# Interface edits in a minibinder against a TerB family protein

The target was a TerB family tellurite resistance protein from *Saccharopolyspora*.

Target sequence: MSVTDRDTALPGTQQQDFTDALDQVLFHMGSALDEEQTAVVAAHLERGNVLPAAEAMASIGAARRRRMSREDRVLLRLVIETYDGDLTDIDRLDSQAVLDAPTVRIKAPRFLGLA

Starting binder sequence: SIVVEADDEGGYYTIEINLFDFDEEDERRFREAFRAMLRESELSFSELLGIFLEQVRRMWDNLTDQDRENAARIHMLMTEVYEELQ

Backbone model:
């Protein structure tokens, strides 16, 4: 990000809505963050710096391979996209959700004629 | 999420289901895919349900409560689709 915080600011309602929603994501992450990580994310949210908060949560979640709900991942992605941030870690989280998930496969022979 | 593959040359129809992320769009796609599977497969409903349930049974101890609820919902969807075709 080559611009000051004022260039990333959004209208107060949207920024506050994102802040409130990211507080819920932080709560859902719980023990996946240590005390220092929690303080860093919380400080970003207190200042209204929603992009650094979202990027930090995505980075920590991906590093810890935390199973995060689709709703939380969609929110992190929305915030990062809205502020034109780095999608690398949220892409990793989405990939991990697929790779680490319990998967059922129903595989059946098809009719291919009179066999 | 759900991945559906039909392999005309290989002779198989496959539905792959992620129990962790199963939403309303996945439900819609599953109904459509399973309906096609019932029509095109050599296997009966009981055999297809058995395949699903055995895999769920094998992974059961590693499933969260939400995963188990999604498995139950998929079982319900399979039954509903089968009943629609009777």
């Amino acid at each position: 990000m080559s611009v000051t915080d004022r260039d990333t600011a959004l209208p107060g309602t949207q920024q506050q809505d994102f802040t409130d929603a990211l507080d819920q994501v932080l709560f859902h992450m719980g023990s996946a963050l240590d005390e220092e990580q929690t303080a860093v994310v919380a400080a970003h949210l207190e200042r209204g710096n929603v992009l650094p908060a979202a990027e930090a949560m995505a980075s920590i979640g991906a590093a810890r391979r935390r199973r995060m709900s689709r709703e939380d991942r969609v929110l992190l992605r929305l915030v990062i996209e809205t502020y034109d941030g780095d999608l690398t870690d949220i892409d990793r989280l989405d990939s991990q959700a697929v790779l680490d998930a319990p998967t059922v496969r129903i595989k059946a022979p098809r009719f291919l004629g009179l066999a | 999420s759900i991945v559906v593959e039909a392999d005309d040359e290989g002779g198989y129809y496959t539905i792959e289901i992620n129990l962790f992320d199963f939403d309303e769009e996945d439900e819609r796609r599953f109904r459509e895919a399973f309906r096609a599977m019932l029509r095109e497969s050599e296997l009966s409903f009981s055999e297809l349900l058995g395949i699903f349930l055995e895999q769920v049974r094998r992974m059961w101890d590693n499933l969260t409560d939400q995963d188990r609820e999604n498995a139950a919902r998929i079982h319900m969807l399979m039954t509903e689709v089968y009943e629609e075709l009777q």

All structures and binding outcomes described here were predicted by computation, and none was measured.

## The target's strand and the Arg67 loop

The first variant, p.Met37Tyr + p.Asp67Asn, came out behind the starting design in the prediction and was dropped. Binder Met37 had rested against target Ile106, and binder Asp67 had formed a salt bridge with target Arg67. A bulkier ring or the lost charge could have been responsible, but the variant could not be placed reliably on the target.

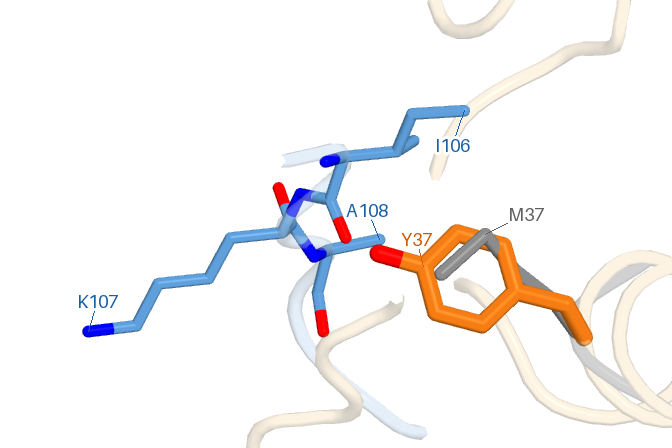
The p.Met37Tyr edit laid onto the starting pose, with the old side chain gray, the new one orange, and target Ile106, Lys107 and Ala108 blue. In every panel, a dashed line is a polar contact in that particular model; some don't hold up in repeat predictions, and the text doesn't count them.

Predicted binding was improved by p.Phe20Asn + p.Asp67Glu, which became the working design. Binder Phe20 had lain against target Arg67, Met68 and Pro102, whereas Asn20 hydrogen-bonded to target Arg73 and the Met68 backbone. The binder's longer Glu67 kept its salt bridge and also reached target Pro102. Either edit may have outweighed the loss of salt bridges from binder Asp21 to target Arg73 and from binder Asp23 to target Arg70.

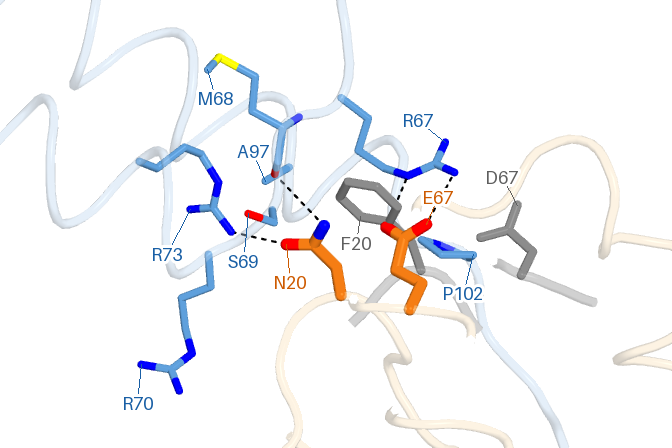
The p.Phe20Asn + p.Asp67Glu edits with target Arg67, Met68, Arg73 and Pro102.

With p.Asp21Ile + p.Ser41Asn, predicted binding was weaker. Binder Asp21 had by now paired with target Arg70, a salt bridge that isoleucine could not make, and neighbouring binder Asn20 lost its hydrogen bonds too. Closer contact between binder Asn41 and target Ala108 apparently did not compensate.

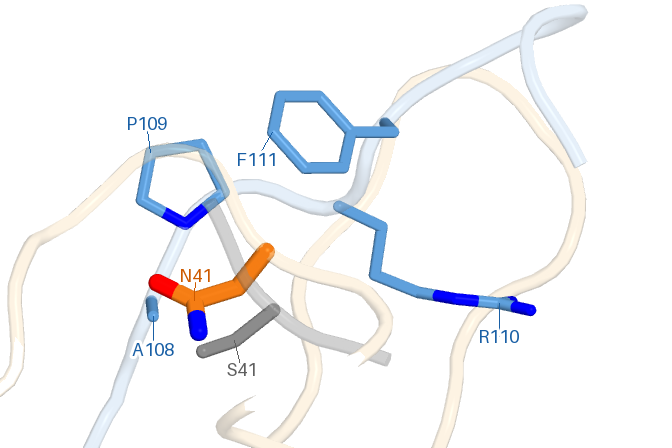
The p.Ser41Asn edit with target Ala108 to Phe111.

The variant p.Ile17Asn + p.Arg57Glu + p.Thr64Phe + p.Gln66Glu came out ahead in the prediction, and all four edits were kept. Binder Phe64 covered target Arg67, Met68 and Ser69, a loop that threonine had only grazed, while binder Glu66 lay against target Arg70 and hydrogen-bonded to its backbone. Binder Asn17 preserved the backbone pairing with target Val104, and binder position 57 made no lasting contact either way. Better coverage of the loop was a plausible cause, although no edit was tested alone.

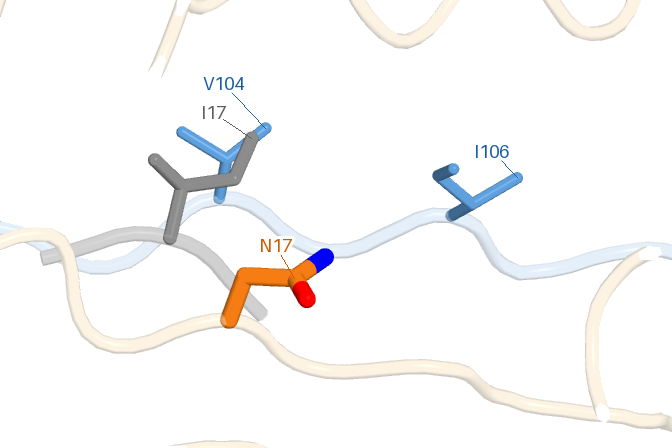
The p.Ile17Asn edit with target Val104 and Ile106.

## Along the strand from Thr103 to Pro109

Predicted binding was essentially unchanged by p.Gln55Arg, so the working design retained Gln55. Both side chains touched target Val104 and hydrogen-bonded to the backbone of target Arg105, suggesting that either long hydrogen-bond donor could serve. Contacts gained elsewhere brought no evident benefit.

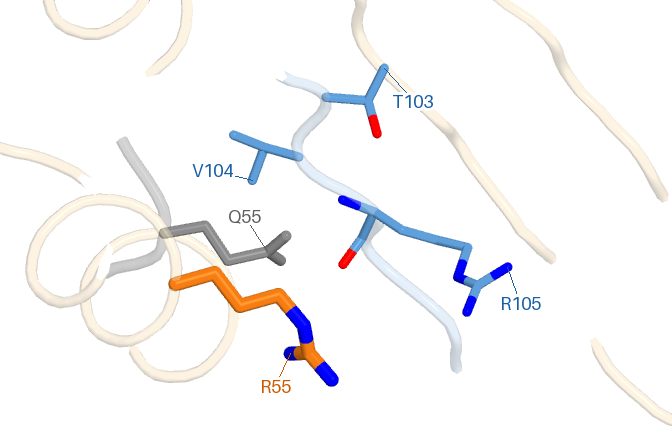
The p.Gln55Arg edit with target Thr103, Val104 and Arg105.

The single edit p.Tyr13Phe gave stronger predicted binding and was carried forward. With or without the hydroxyl, this binder residue paired with the backbone of target Ala108 and leaned on target Arg110. A backbone hydrogen bond appeared elsewhere, from binder Asn20 to target Arg70, but the local contacts did not explain the gain.

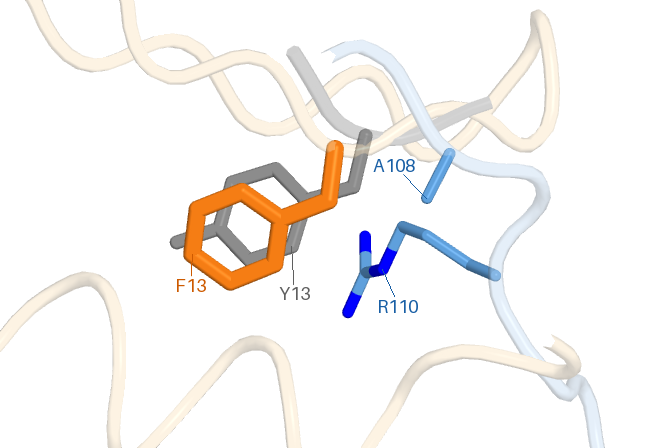
The p.Tyr13Phe edit with target Ala108 and Arg110.

The combination p.Asn17Asp + p.Glu42Arg + p.Leu43Lys + p.Glu67His fell far behind in the prediction, and its placement was too uncertain to assign contacts. Binder Glu42 had adjoined target Arg110, binder Leu43 had covered target Ala108 and Pro109, and binder Glu67 had paired with target Arg67. Removing acids beside arginines and putting a charge on a nonpolar patch probably suited this surface poorly.

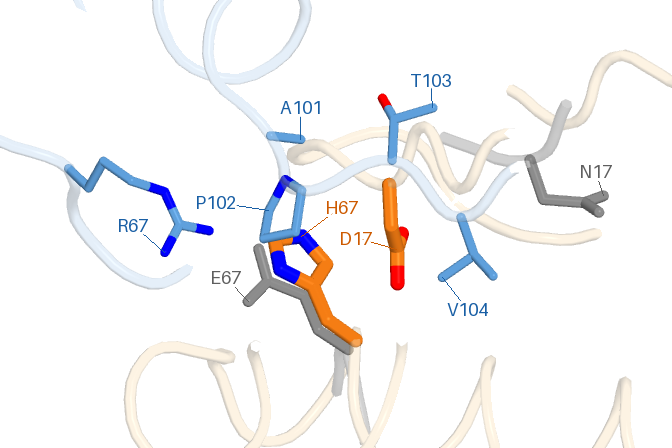
The p.Asn17Asp + p.Glu67His edits laid onto the working design's pose, with target Arg67 and Ala101 to Val104.

Predicted binding was greatly reduced by p.Gly11Ile + p.Asn17Leu + p.Ser41Tyr + p.Gln55Phe. Binder positions 11 and 17 kept their backbone pairing, but the new rings at 41 and 55 offered only packing in place of hydrogen bonds to the backbones of target Pro109 and Arg105. Target Arg110 also lost its salt bridge with binder Asp8 and its contact with binder Phe13. The added bulk may have disturbed this end of the interface.

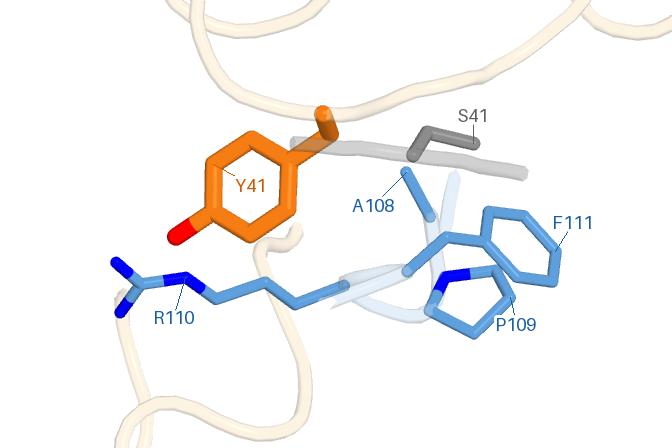
The p.Ser41Tyr edit with target Ala108 to Phe111.

For p.Asp8Tyr + p.Asn17Val + p.Arg39Leu + p.Asp61Pro, predicted binding was much weaker. Binder Tyr8 still touched target Arg110 but could not pair with its charge, while binder Val17 maintained the backbone bond to target Val104. Binder positions 39 and 61 had no persistent target contact, so any effect there, such as proline constraining the loop, was presumably indirect.

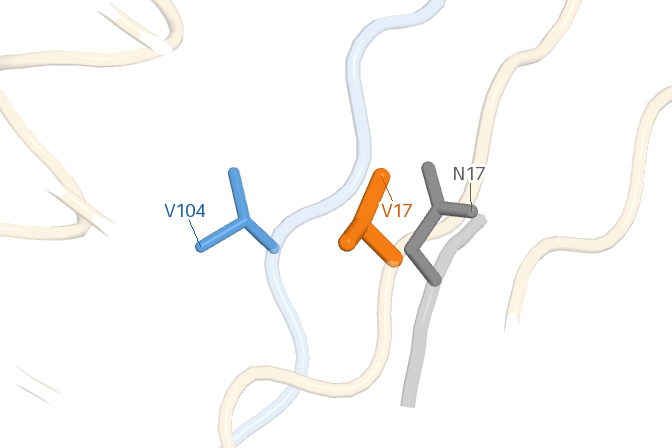
The p.Asn17Val edit with target Val104.

## The flanks around Arg70 and Arg110

The variant p.Glu16Asp + p.Leu19Phe + p.Glu42His + p.Glu66Asp came out behind in the prediction. Binder Asp16 and Phe19 reproduced the earlier contacts. However, binder His42 lost the backbone bond to target Pro109, and the shorter binder Asp66 scarcely reached target Arg70, making these two edits the likelier causes.

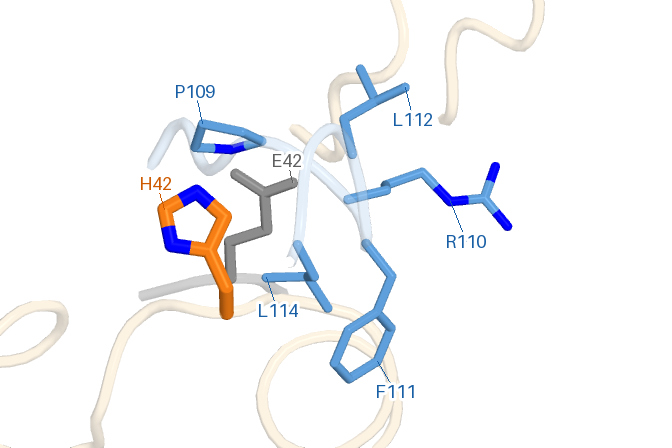
The p.Glu42His edit with target Pro109 to Leu112 and Leu114.

With p.Leu43Lys + p.Glu67Trp, predicted binding was sharply reduced, and no dependable model of the complex emerged. The edits removed the binder's leucine over target Ala108 and Pro109 and its acid opposite target Arg67. Both positions had also changed together in an earlier large loss, so their contributions could not be separated.

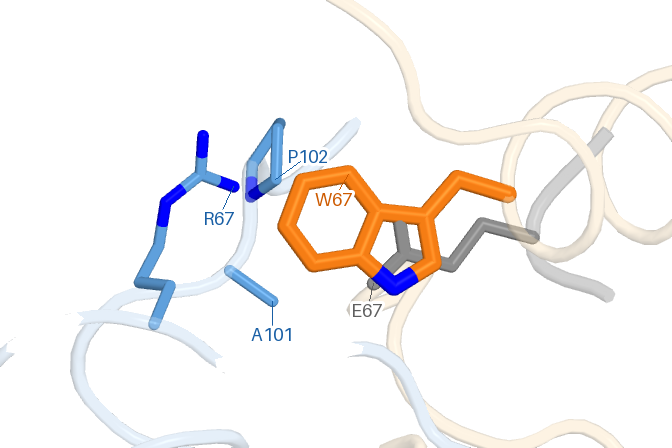
The p.Glu67Trp edit with target Arg67, Ala101 and Pro102.

The prediction put p.Phe13Met + p.Asn17Ile + p.Asn20Asp + p.Phe64Thr far behind the working design. Binder positions 13 and 17 held their contacts, and binder Asp20 gained a salt bridge with target Arg73. Yet binder Thr64 only skimmed the target loop, and binder Glu66 lost its hydrogen bond and sat near target Glu71. Lost packing and repulsion between these acids may both have contributed.

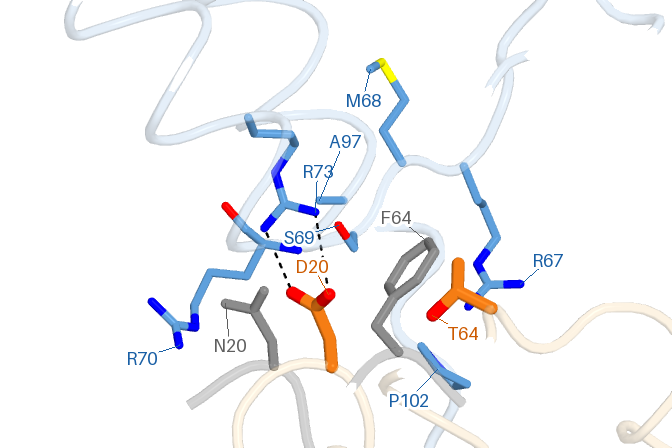
The p.Asn20Asp + p.Phe64Thr edits with target Arg67 to Arg70 and Arg73.

Predicted binding was weaker for p.Tyr12Val + p.Asn17Leu + p.Glu42Val + p.Glu66Tyr. Binder Val12 touched target Lys107 but no longer Ala108 or Pro109, and binder Val42 lost contact with target Arg110. Because binder Leu17 and Tyr66 retained the existing hydrogen bonds, the reduced reach of the valines was a reasonable explanation.

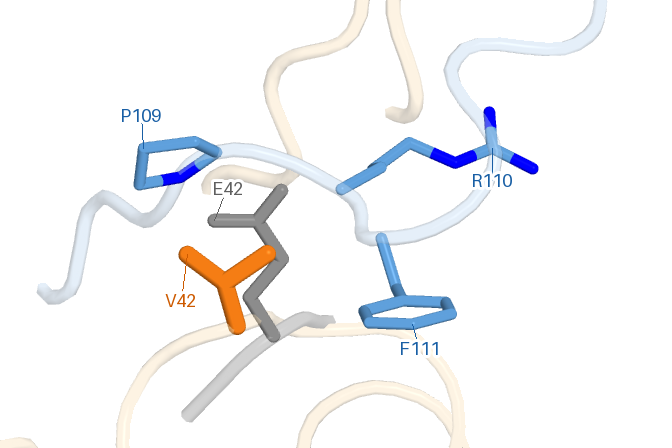
The p.Glu42Val edit with target Pro109, Arg110 and Phe111.

The pair p.Glu40Arg + p.Phe64Ser left predicted binding much weaker. Binder Arg40 kept its backbone bond to target Phe111, but target Arg110 lost its salt bridges to binder positions 40 and 8. The small binder Ser64 made no sustained contact with the target, so both flanks had probably loosened at once.

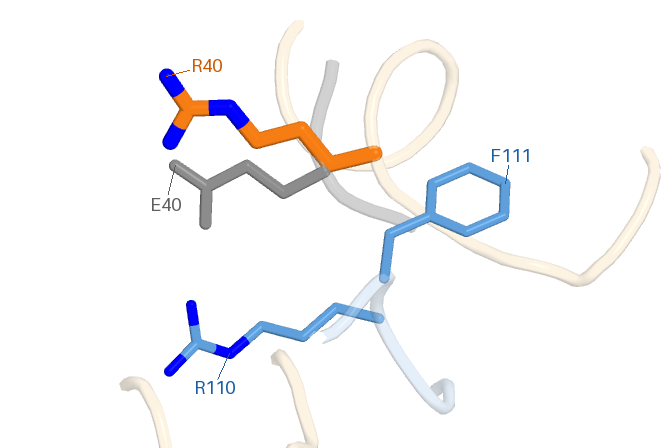
The p.Glu40Arg edit with target Arg110 and Phe111.

## The surface around Val104

Predicted binding was improved by p.Glu16Asp + p.Asn18Pro, and both edits entered the working design. Binder Asp16 kept the salt bridge with target Arg105. Binder Pro18 gave up a hydrogen bond to the backbone of target Val98, but binder Asn17 gained one to that of target Val104, and binder Asp21 formed a salt bridge with target Arg70. Proline may have favorably restrained the end of the binder strand, though its effect was not isolated.

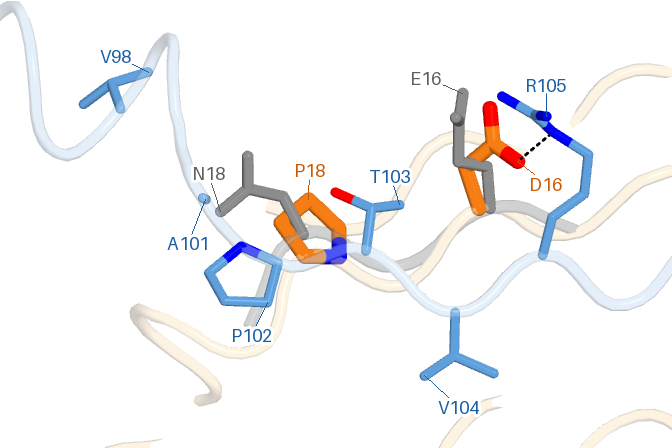
The p.Glu16Asp + p.Asn18Pro edits with target Val98 and Ala101 to Arg105.

Against this working design, p.Phe52Leu + p.Glu66Asp came out behind in the prediction and was discarded. Binder Leu52 still met target Val104, whereas binder Asp66 again failed to hydrogen-bond to the backbone of target Arg70. The repetition suggested that aspartate was too short there, although the smaller residue at binder position 52 may also have mattered.

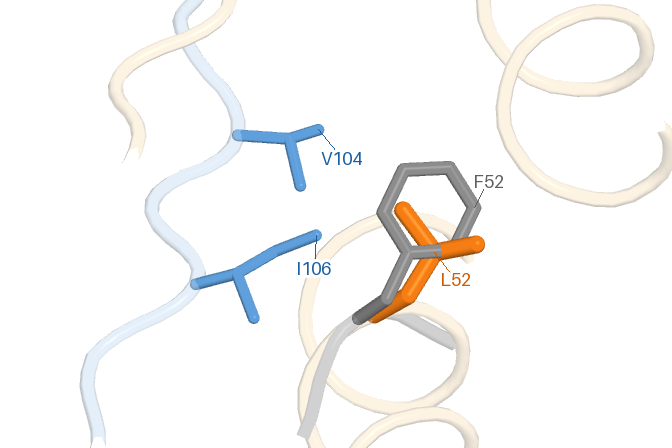
The p.Phe52Leu edit with target Val104 and Ile106.

## The interface as a whole

The best design carried p.Tyr13Phe + p.Glu16Asp + p.Ile17Asn + p.Asn18Pro + p.Phe20Asn + p.Arg57Glu + p.Thr64Phe + p.Gln66Glu + p.Asp67Glu. It came out far ahead of the starting design in the prediction, with a confidently modelled interface.

Final binder sequence: SIVVEADDEGGYFTIDNPLNDFDEEDERRFREAFRAMLRESELSFSELLGIFLEQVERMWDNLFDEERENAARIHMLMTEVYEELQ

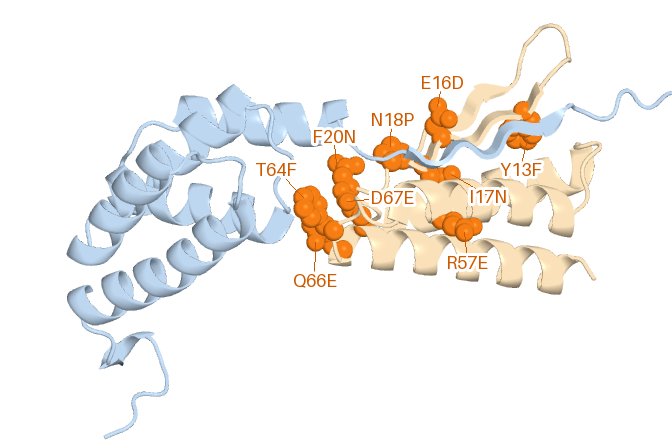
The final complex, with the target pale blue, the binder pale orange and side chains that differ from the start as orange spheres.

The predictions favored a binder whose residues 11 to 19 paired, backbone to backbone, along target Pro102 to Arg110. Nonpolar side chains supported this pairing: binder Leu19, Phe52 and Met59 on target Val104, binder Phe30, Met37 and Met78 on target Ile106, and binder Tyr12 and Leu43 on target Ala108 and Pro109. Around them, binder acids at 16, 21, 40 and 67 met target Arg105, Arg70, Arg110 and Arg67, respectively.

Within the binder, phenylalanine over tyrosine at 13 was the only gain traced to a single edit. Combined edits also pointed to an aromatic ring at 64, glutamate at 42, 66 and 67, proline at 18, and asparagine at 17 and 20. With the same caution, the predictions argued against removing or reversing acids that face target arginines, placing lysine at 43, shortening the side chains at 12, 64 or 66, and trading the polar residues at 41 and 55 for bulky rings.